User: The target is a sulfurtransferase TusA family protein from a Pseudomonadota bacterium.

Target sequence: MARTERAAQTLDMKGMNCPMPLIWARNMMEIMEPGESIEVLATDPGTIRDFKVYAKSAGHELVNWSETRGLITILLKKGAA

Starting antibody Fv, numbered sequentially along each chain: VH: EVQLVQSGAEVKKPGASVKVSCKASGYHFSYEDYHWVRQAPGQGLEWMGRIEPDDGHVNYAQKFQGRVTMTRDTSISTAYMELSRLRSDDTAVYYCARSQMKYWGQGTLVTVSS VL: QSVLTQPPSVSEAPRQRVTISCSGSSSNAGDYEFHWYQQLPGKAPKLLIYYSPMHLAGVSDRFSGSKSGTSASLAISGLQSEDEADYYCAADQLITQDDVFGGGTKLTVL

In silico complex, binder last:
């Protein structure tokens, strides 16, 4: 609870098709510190499923997500490696 | 902390080969590529290639095709770069890097001289 | 043929702002993203900006990146003597997956 945490930075992947949002999210996870979060914006309908699979297999936390009028918003938190 | 520790400096004669190691420790994903980058004295950074540790797939910069071999041993989290048929203009500091080149080894000086 | 072109050197007075340019000679549709590295004398490069304009933790807000088309810029505000270093742009070529560096820019703080 007491850790210093920045506001999540945004990875804007609107208009990008699979697998581009996932590729860039993986790149971001490599450079982020454990416990940091990133917000991902996407429009490809397959993105939520891809991120659920990725987060589980890589040990990250898919904190929440929403989809409204074709805009997908995902909050992804980096786990321990 | 993520750390990349490279093997020590080498002195080689023209025509020889050199093999530099890079051991990874700390927080990192096992699948993260190892990149190799060199820098001749007073010169810029030159990307040599990368290796994917899970399957050993390599991508070499065209300049080094045929002379460079990148390998890894996942059981000890170590990558290797071997450069053959050395020339004096291969004298450089050789770096490994991981995590989209966020984390860099300390560098290995390879000197090629008669 | 150079892929990324940087000026060989730039200089500016302390506390001022400097911009370092990086120009690509060609681009693939939407596939290039630019990164910036600082290299202090005798040290390994340090990643400053990844997927411009994302800042890494521990990198000062005085450093900012931007891009326009096939070109990118690194801006450093509030120049300090410790900013004297070589600066390299790099670009991801996602289709070929080859990483390339610009030729580097030496920054001198007057």
């Amino acid at each position: 609870m007491a850790r210093t945490e920045r506001a999540a930075q945004t990875l804007d992947m609107k208009g990008m098709n699979c697998p581009m949002p996932l590729i860039w999210a993986r790149n971001m996870m490599e450079i982020m510190e454990p416990g940091e979060s990133i917000e991902v914006l996407a429009t490809d309908p397959g993105t939520i499923r891809d991120f659920k699979v990725y987060a589980k297999s890589a040990g990250h936390e898919l904190v929440n997500w929403s989809e409204t009028r074709g805009l997908i918003t995902i909050l992804l938190k980096k786990g321990a490696a | 902390e993520v750390q990349l520790v490279q093997s020590g400096a080498e002195v080689k004669k023209p025509g020889a080969s050199v093999k530099v190691s890079c051991k990874a420790s700390g927080y990192h994903f096992s699948y993260e590529d190892y990149h190799w980058v060199r820098q001749a004295p007073g010169q810029g950074l030159e990307w040599m290639g990368r290796i994917e540790p899970d399957d050993g797939h390599v991508n070499y910069a065209q300049k080094f095709q045929g002379r460079v071999t990148m390998t890894r041993d996942t059981s000890i989290s170590t990558a290797y770069m071997e450069l053959s048929r050395l020339r004096s203009d291969d004298t450089a500091v050789y770096y490994c890097a991981r995590s989209q080149m966020k984390y860099w080894g300390q560098g290995t000086l390879v000197t090629v001289s008669s | 043929q150079s892929v990324l072109t940087q000026p060989p050197s730039v200089s500016e007075a302390p506390r001022q702002r400097v911009t370092i340019s990086c120009s690509g000679s060609s681009s693939n549709a939407g596939d290039y993203e630019f990164h910036w590295y600082q290299q202090l004398p005798g040290k390994a490069p340090k990643l400053l900006i990844y997927y411009s304009p994302m800042h890494l933790a521990g990198v000062s807000d005085r450093f900012s990146g931007s891009k326009s088309g096939t070109s990118a810029s690194l801006a450093i505000s509030g120049l300090q003597s410790e900013d004297e270093a070589d600066y390299y742009c790099a670009a991801d070529q996602l289709i070929t997956q080859d990483d390339v560096f610009g030729g580097g820019t030496k920054l001198t703080v007057l």

Model: All the structures and outcomes here are model predictions, not experimental measurements.

User: In CDR-H1, VH Phe29 packs against target Met29, Glu30, His60, Lys78 and Ala81. In CDR-H3, VH Ser99 touches target Glu30. Should I expect VH F29D + VH S99I to boost binding?

Model: No, expect a steep decline from the starting design. The variant has no reliable pose. Trading an aromatic ring for a charge could be costly, as could crowding position 99, but the two effects cannot be separated here.

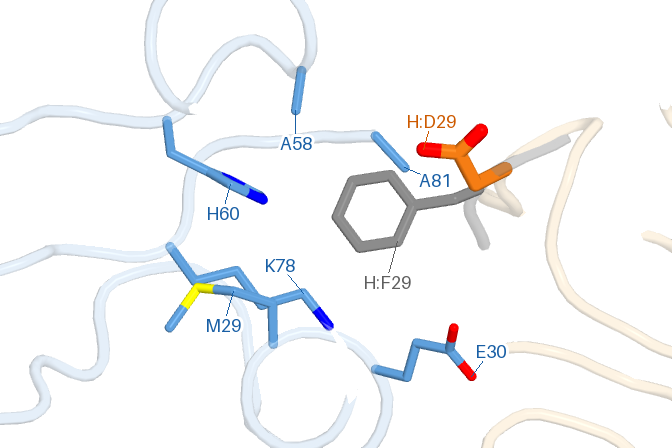
VH F29D laid onto the earlier pose near target Met29, Glu30, His60, Lys78 and Ala81, with the old side chain gray, the new one orange and the target blue. In every panel, a dashed line is a polar contact in that particular model; the text goes by what most predictions agree on, which may be fewer bonds.

User: VH Tyr103, in CDR-H3, only grazes target Glu33. Is VH Y103Q predicted to be a stronger binder than the running best?

Model: No, it is predicted to be much weaker, and its placement is uncertain. So light a contact doesn't explain that. The ring may help support the loop.

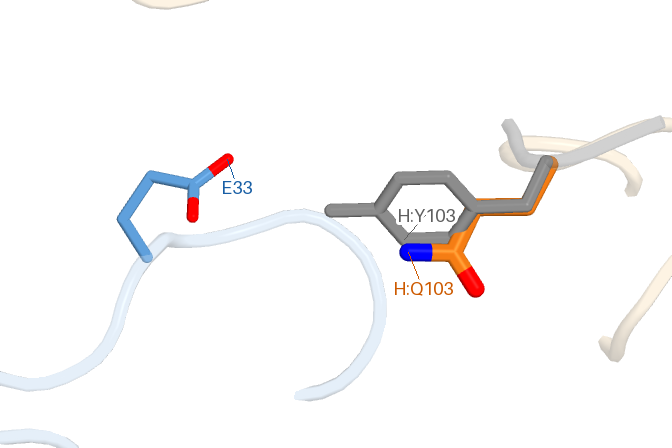
VH Y103Q laid onto the earlier pose, beside target Glu33.

User: VH Y103R + VL Y51I changes that same tyrosine and one in CDR-L2 that packs on target Leu11, Trp24 and Met28. Is this design better, worse or the same?

Model: Worse in the prediction, with no dependable pose. Isoleucine may cover that hydrophobic patch less well than a broad ring, though losing VH Tyr103 could also account for the drop.

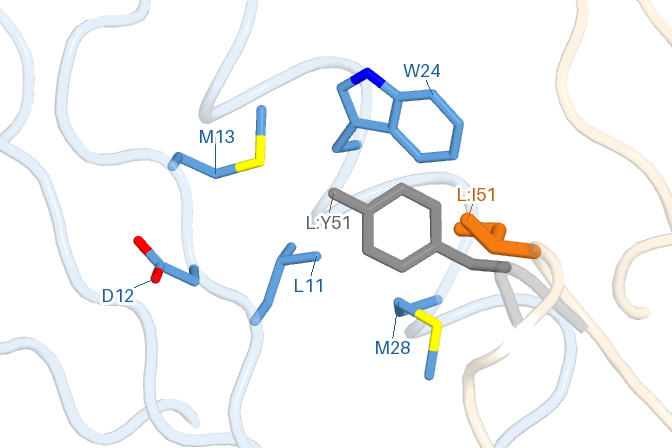
VL Y51I with target Leu11, Asp12, Met13, Trp24 and Met28.

User: VH Gln100, in CDR-H3, hydrogen-bonds to target Asn27 and Glu30 and packs against both and Ile31. Can VH Q100R out-bind the running best in the model?

Model: No, it is predicted to fall short, without settling into a clear pose. Arginine might seem a good partner for glutamate, but glutamine's shorter amide both donates and accepts hydrogen bonds, which probably suits this spot.

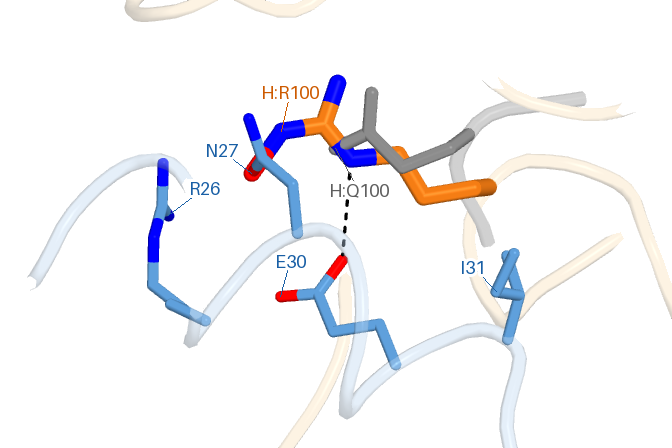
VH Q100R with target Arg26, Asn27, Glu30 and Ile31.

User: VH Glu32, in CDR-H1, lies against the like-charged target Glu30, which VH Ser99 also touches. Does VH E32P + VH S99N favour predicted binding or disfavour it?

Model: It favours it, and this design becomes the running best. VH Pro32 and VH Asn99 both pack on target Glu30, and the asparagine hydrogen-bonds to its backbone. VH Phe29 loses touch with target His60 and Lys78. Relief of charge repulsion, the new hydrogen bond or both could explain the gain.

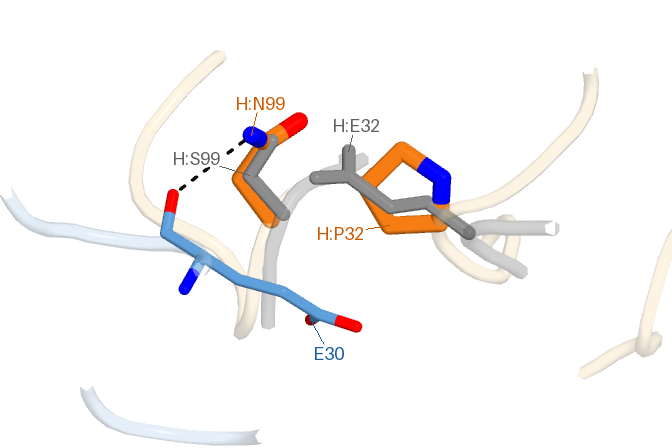
VH E32P + VH S99N around target Glu30.

User: VH Lys102, in CDR-H3, forms a salt bridge with target Glu33, packs on target Ile31 and hydrogen-bonds to its backbone. VL Glu33, in CDR-L1, rests on target Trp24. Should I expect VH K102Y + VL E33W to boost binding?

Model: No, expect a large decline, with no trustworthy pose. Tyrosine cannot keep the salt bridge, and tryptophan may be too bulky, but either edit could be responsible.

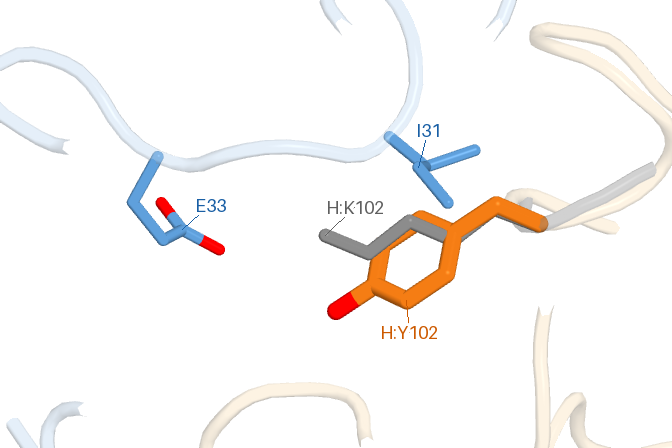
VH K102Y laid onto the earlier pose, with target Ile31 and Glu33.

User: VH K102I replaces just that salt-bridging lysine. Is it a stronger binder in the prediction?

Model: No, it is computed to be far weaker, again with an unresolved pose. Like tyrosine, isoleucine offers packing but no charge, which suggests that lysine's long reach and positive tip matter here.

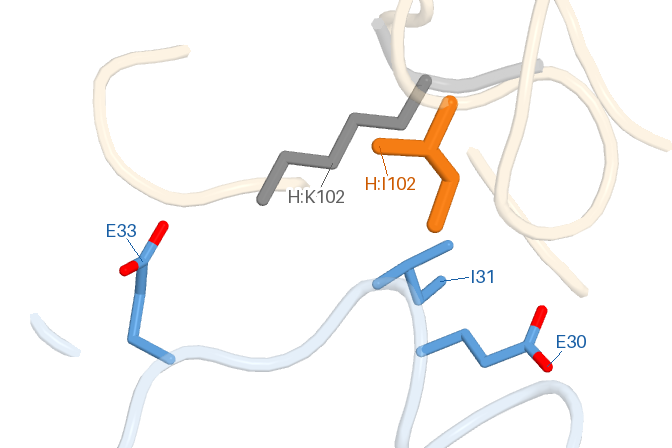
VH K102I laid onto the earlier pose, near target Glu30, Ile31 and Glu33.

User: VH Asn99 bonds to the backbone of target Glu30. VL His55, in CDR-L2, touches target Arg6 and uses its backbone to hydrogen-bond to target Gln9. Is VH N99I + VL H55N better, worse or the same?

Model: Much worse, the model predicts, and it cannot place the antibody with confidence. Isoleucine's side chain cannot hydrogen-bond, and both designs carrying it at VH 99 fare badly. Each has another edit, though, so the blame is uncertain.

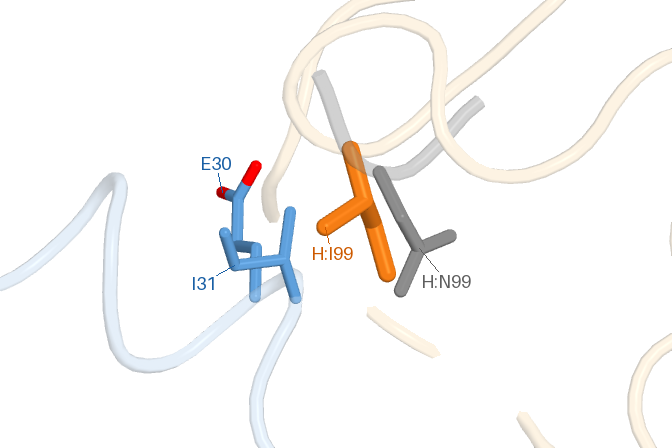
VH N99I laid onto the earlier pose, beside target Glu30 and Ile31.

User: VL E33P replaces the glutamate lying on target Trp24. Can it out-bind the running best in the model?

Model: Yes, it is predicted to by a wide margin, and it becomes the running best. VL Pro33 still packs on target Trp24, while VL Met54 gains contact with target Leu11. Proline's compact, nonpolar ring probably suits the indole better than a carboxylate does, and it may stiffen CDR-L1.

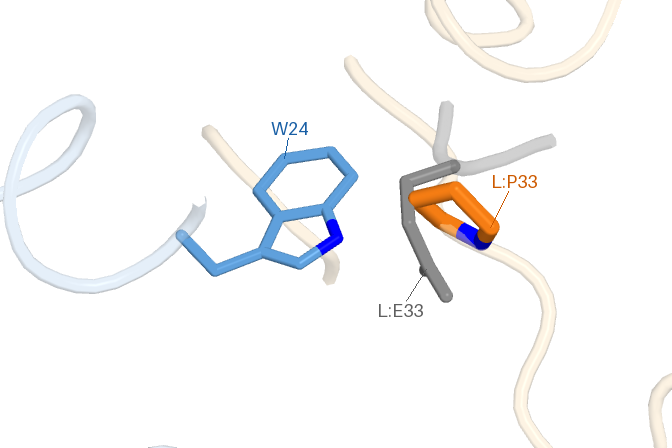
VL E33P next to target Trp24.

User: VL Leu56, in CDR-L2, packs on target Ile31. Does VL L56Y favour predicted binding or disfavour it?

Model: It disfavours it. Yet the tyrosine packs on target Met28, Ile31 and Met32 and hydrogen-bonds to Glu36 and the Ile31 backbone, while its own backbone bonds to target Gln9. VL Leu47 also reaches target Ile31. These added contacts don't explain the loss, so a busier interface need not be a better one.

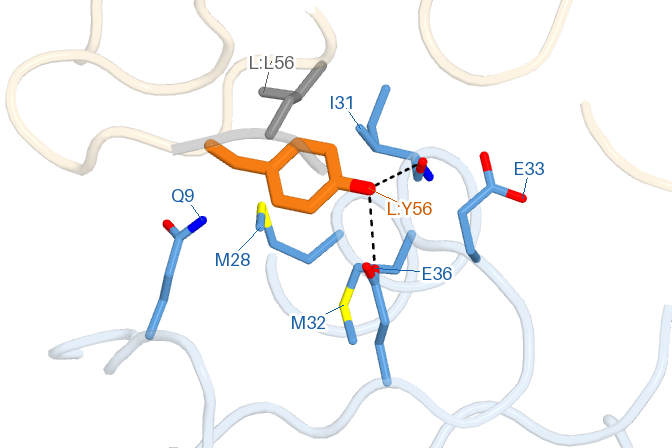
VL L56Y among target Gln9, Met28, Ile31, Met32, Glu33 and Glu36.

User: VH N99T changes only the asparagine bonded to the target Glu30 backbone. Should I expect a boost in binding?

Model: No, expect a sharp decline. Threonine packs on target Glu30 and Ile31, but the hydrogen bond is gone. It is probably too short to reach, and, like isoleucine, it branches close to the backbone, which may fit this position poorly.

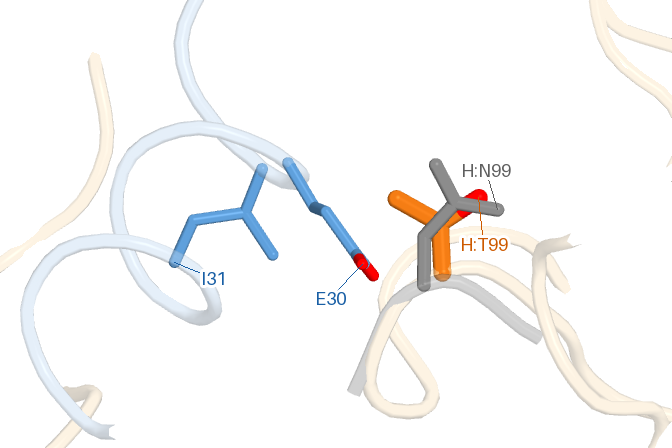
VH N99T with target Glu30 and Ile31.

User: VL L56E puts an acid in place of the leucine on target Ile31. Is it predicted to be a stronger binder?

Model: No, the prediction is much weaker. The glutamate loses that packing and sits near the like-charged target Glu33. VH His28 and Phe29 pick up contacts elsewhere, but VL His35 and Tyr50 come off target Trp24, and VL Tyr50 loses its hydrogen bond to target Asn27. Repulsion may be shifting the antibody. Taken with the tyrosine result, this suggests a modest, nonpolar side chain fits best.

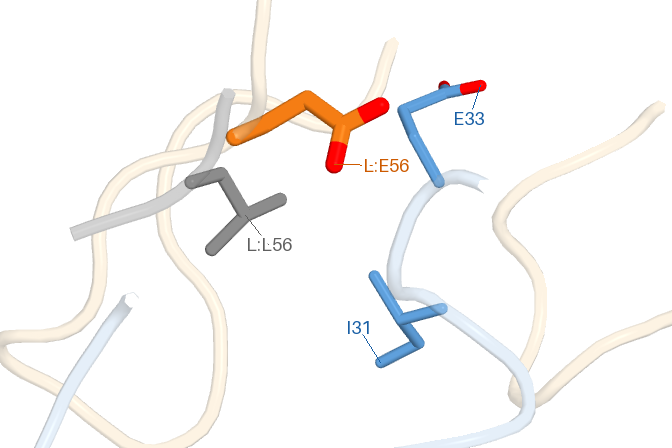
VL L56E near target Ile31 and Glu33.

User: VL Met54, in CDR-L2, packs on target Gln9, Leu11 and Met28. Is VL M54F better, worse or the same?

Model: Better in the prediction, so it is the new running best. Phenylalanine keeps target Gln9 and Met28, gives up Leu11, and reaches Ile31, Met32 and Ile38. Its ring likely fills the hydrophobic space between the target's helix and strands more fully.

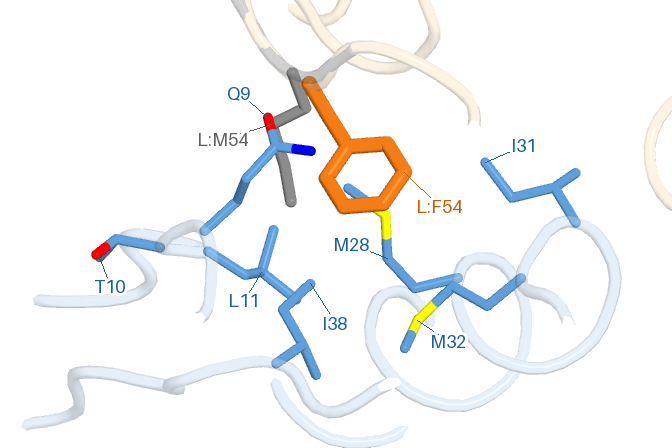
VL M54F with target Gln9, Leu11, Met28, Ile31, Met32 and Ile38.

User: Can VL F54S, which swaps that ring for a small polar group, out-bind the running best in the model?

Model: No, it is predicted to fall far short. Serine touches target Gln9 and hydrogen-bonds to the Thr10 backbone, but leaves Met28, Ile31, Met32 and Ile38. Serine, methionine and phenylalanine together suggest that this position rewards hydrophobic bulk.

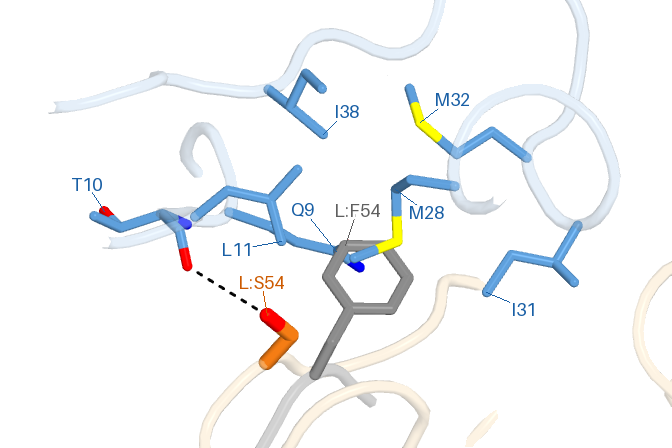
VL F54S with target Gln9, Thr10, Met28, Ile31, Met32 and Ile38.

User: In the running best, VH Phe29 just brushes target Ala81. Does VH F29P favour predicted binding or disfavour it?

Model: It disfavours it. Proline makes no lasting contact with the target. So little is lost at the interface that the cause may instead be a change in the shape of CDR-H1.

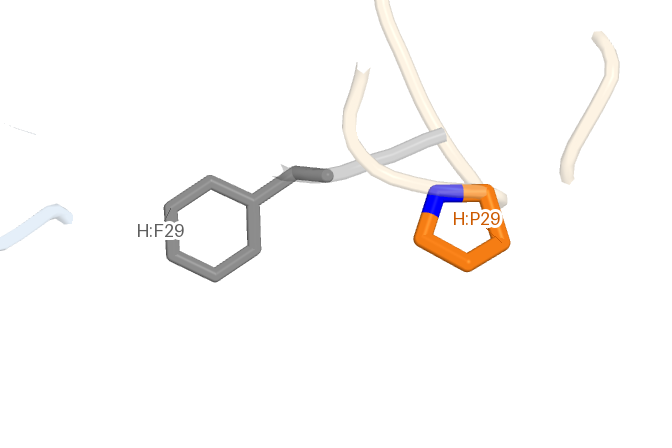
VH F29P, with the old binder laid onto the new pose and no target residue close enough to draw.

User: VL Asp99, in CDR-L3, has no stable contact with the target. Should I expect VL D99W to boost binding?

Model: No, expect a decline. Tryptophan makes no steady contact either. VH Tyr31 gains packing on target Glu30, but VH Gln100 loses its packing there, and VL Asp92 comes off target Trp24. The bulky ring may disturb neighbouring loops.

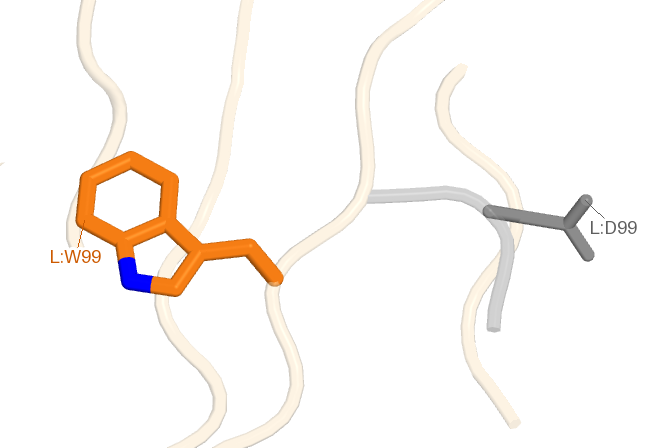
VL D99W, with the old binder laid onto the new pose and no target residue within drawing range.

User: VH F29P + VL S52N changes the phenylalanine near target Ala81 and a CDR-L2 serine with no persistent target contact. Is it predicted to be stronger than the running best?

Model: No, it is predicted to be far weaker. Neither new residue holds a contact with the target. The drop exceeds that of VH F29P alone, so VL S52N seems to add a cost, though the contacts don't show why.

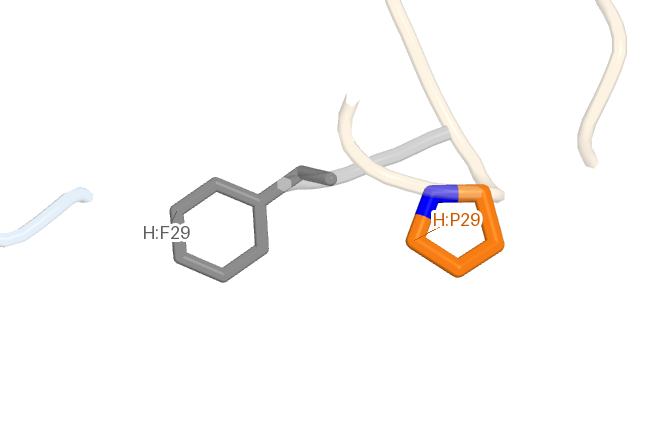
VH F29P, with the old binder laid onto the new pose and no target residue near enough to show.

User: Which design is best overall, and what does this target want from a binder?

Model: The best carries VH E32P + VH S99N + VL E33P + VL M54F. It is predicted to bind far better than the start, with a confidently modelled interface.

Its sequence: VH: EVQLVQSGAEVKKPGASVKVSCKASGYHFSYPDYHWVRQAPGQGLEWMGRIEPDDGHVNYAQKFQGRVTMTRDTSISTAYMELSRLRSDDTAVYYCARNQMKYWGQGTLVTVSS VL: QSVLTQPPSVSEAPRQRVTISCSGSSSNAGDYPFHWYQQLPGKAPKLLIYYSPFHLAGVSDRFSGSKSGTSASLAISGLQSEDEADYYCAADQLITQDDVFGGGTKLTVL

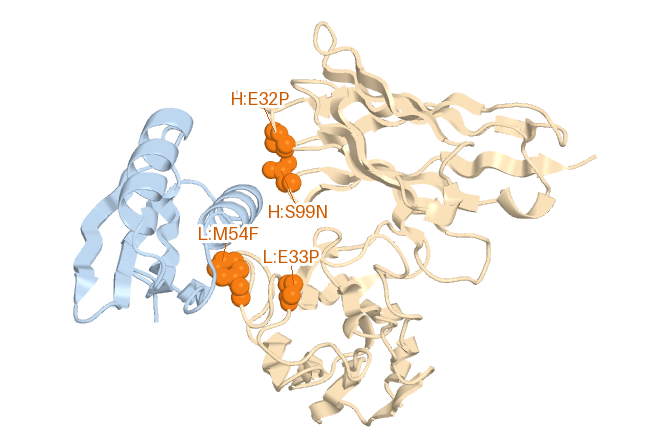
The whole final complex, with the target pale blue, the binder pale orange and the side chains that differ from the start as orange spheres.

The predictions favour nonpolar and aromatic cover for target Trp24, Met28 and Ile31. That means phenylalanine at VL 54, proline at VL 33 and leucine at VL 56. VL Tyr50, Tyr51, Asp92 and Leu94 also pack on target Trp24, though their individual worth is not isolated.

Around target Asn27, Glu30 and Glu33, they favour well-placed polar groups: amides at VH 99 and VH 100, and lysine at VH 102 for the salt bridge. VH Pro32 removes an acid beside target Glu30, although its benefit is seen only together with VH Asn99.

They argue against an acid or tyrosine at VL 56, a small polar residue at VL 54, threonine and probably isoleucine at VH 99, arginine at VH 100, and losing the charge at VH 102. They also favour keeping VH Phe29, VH Tyr103, VL Asp99 and probably VL Ser52, even though these have little or no contact with the target.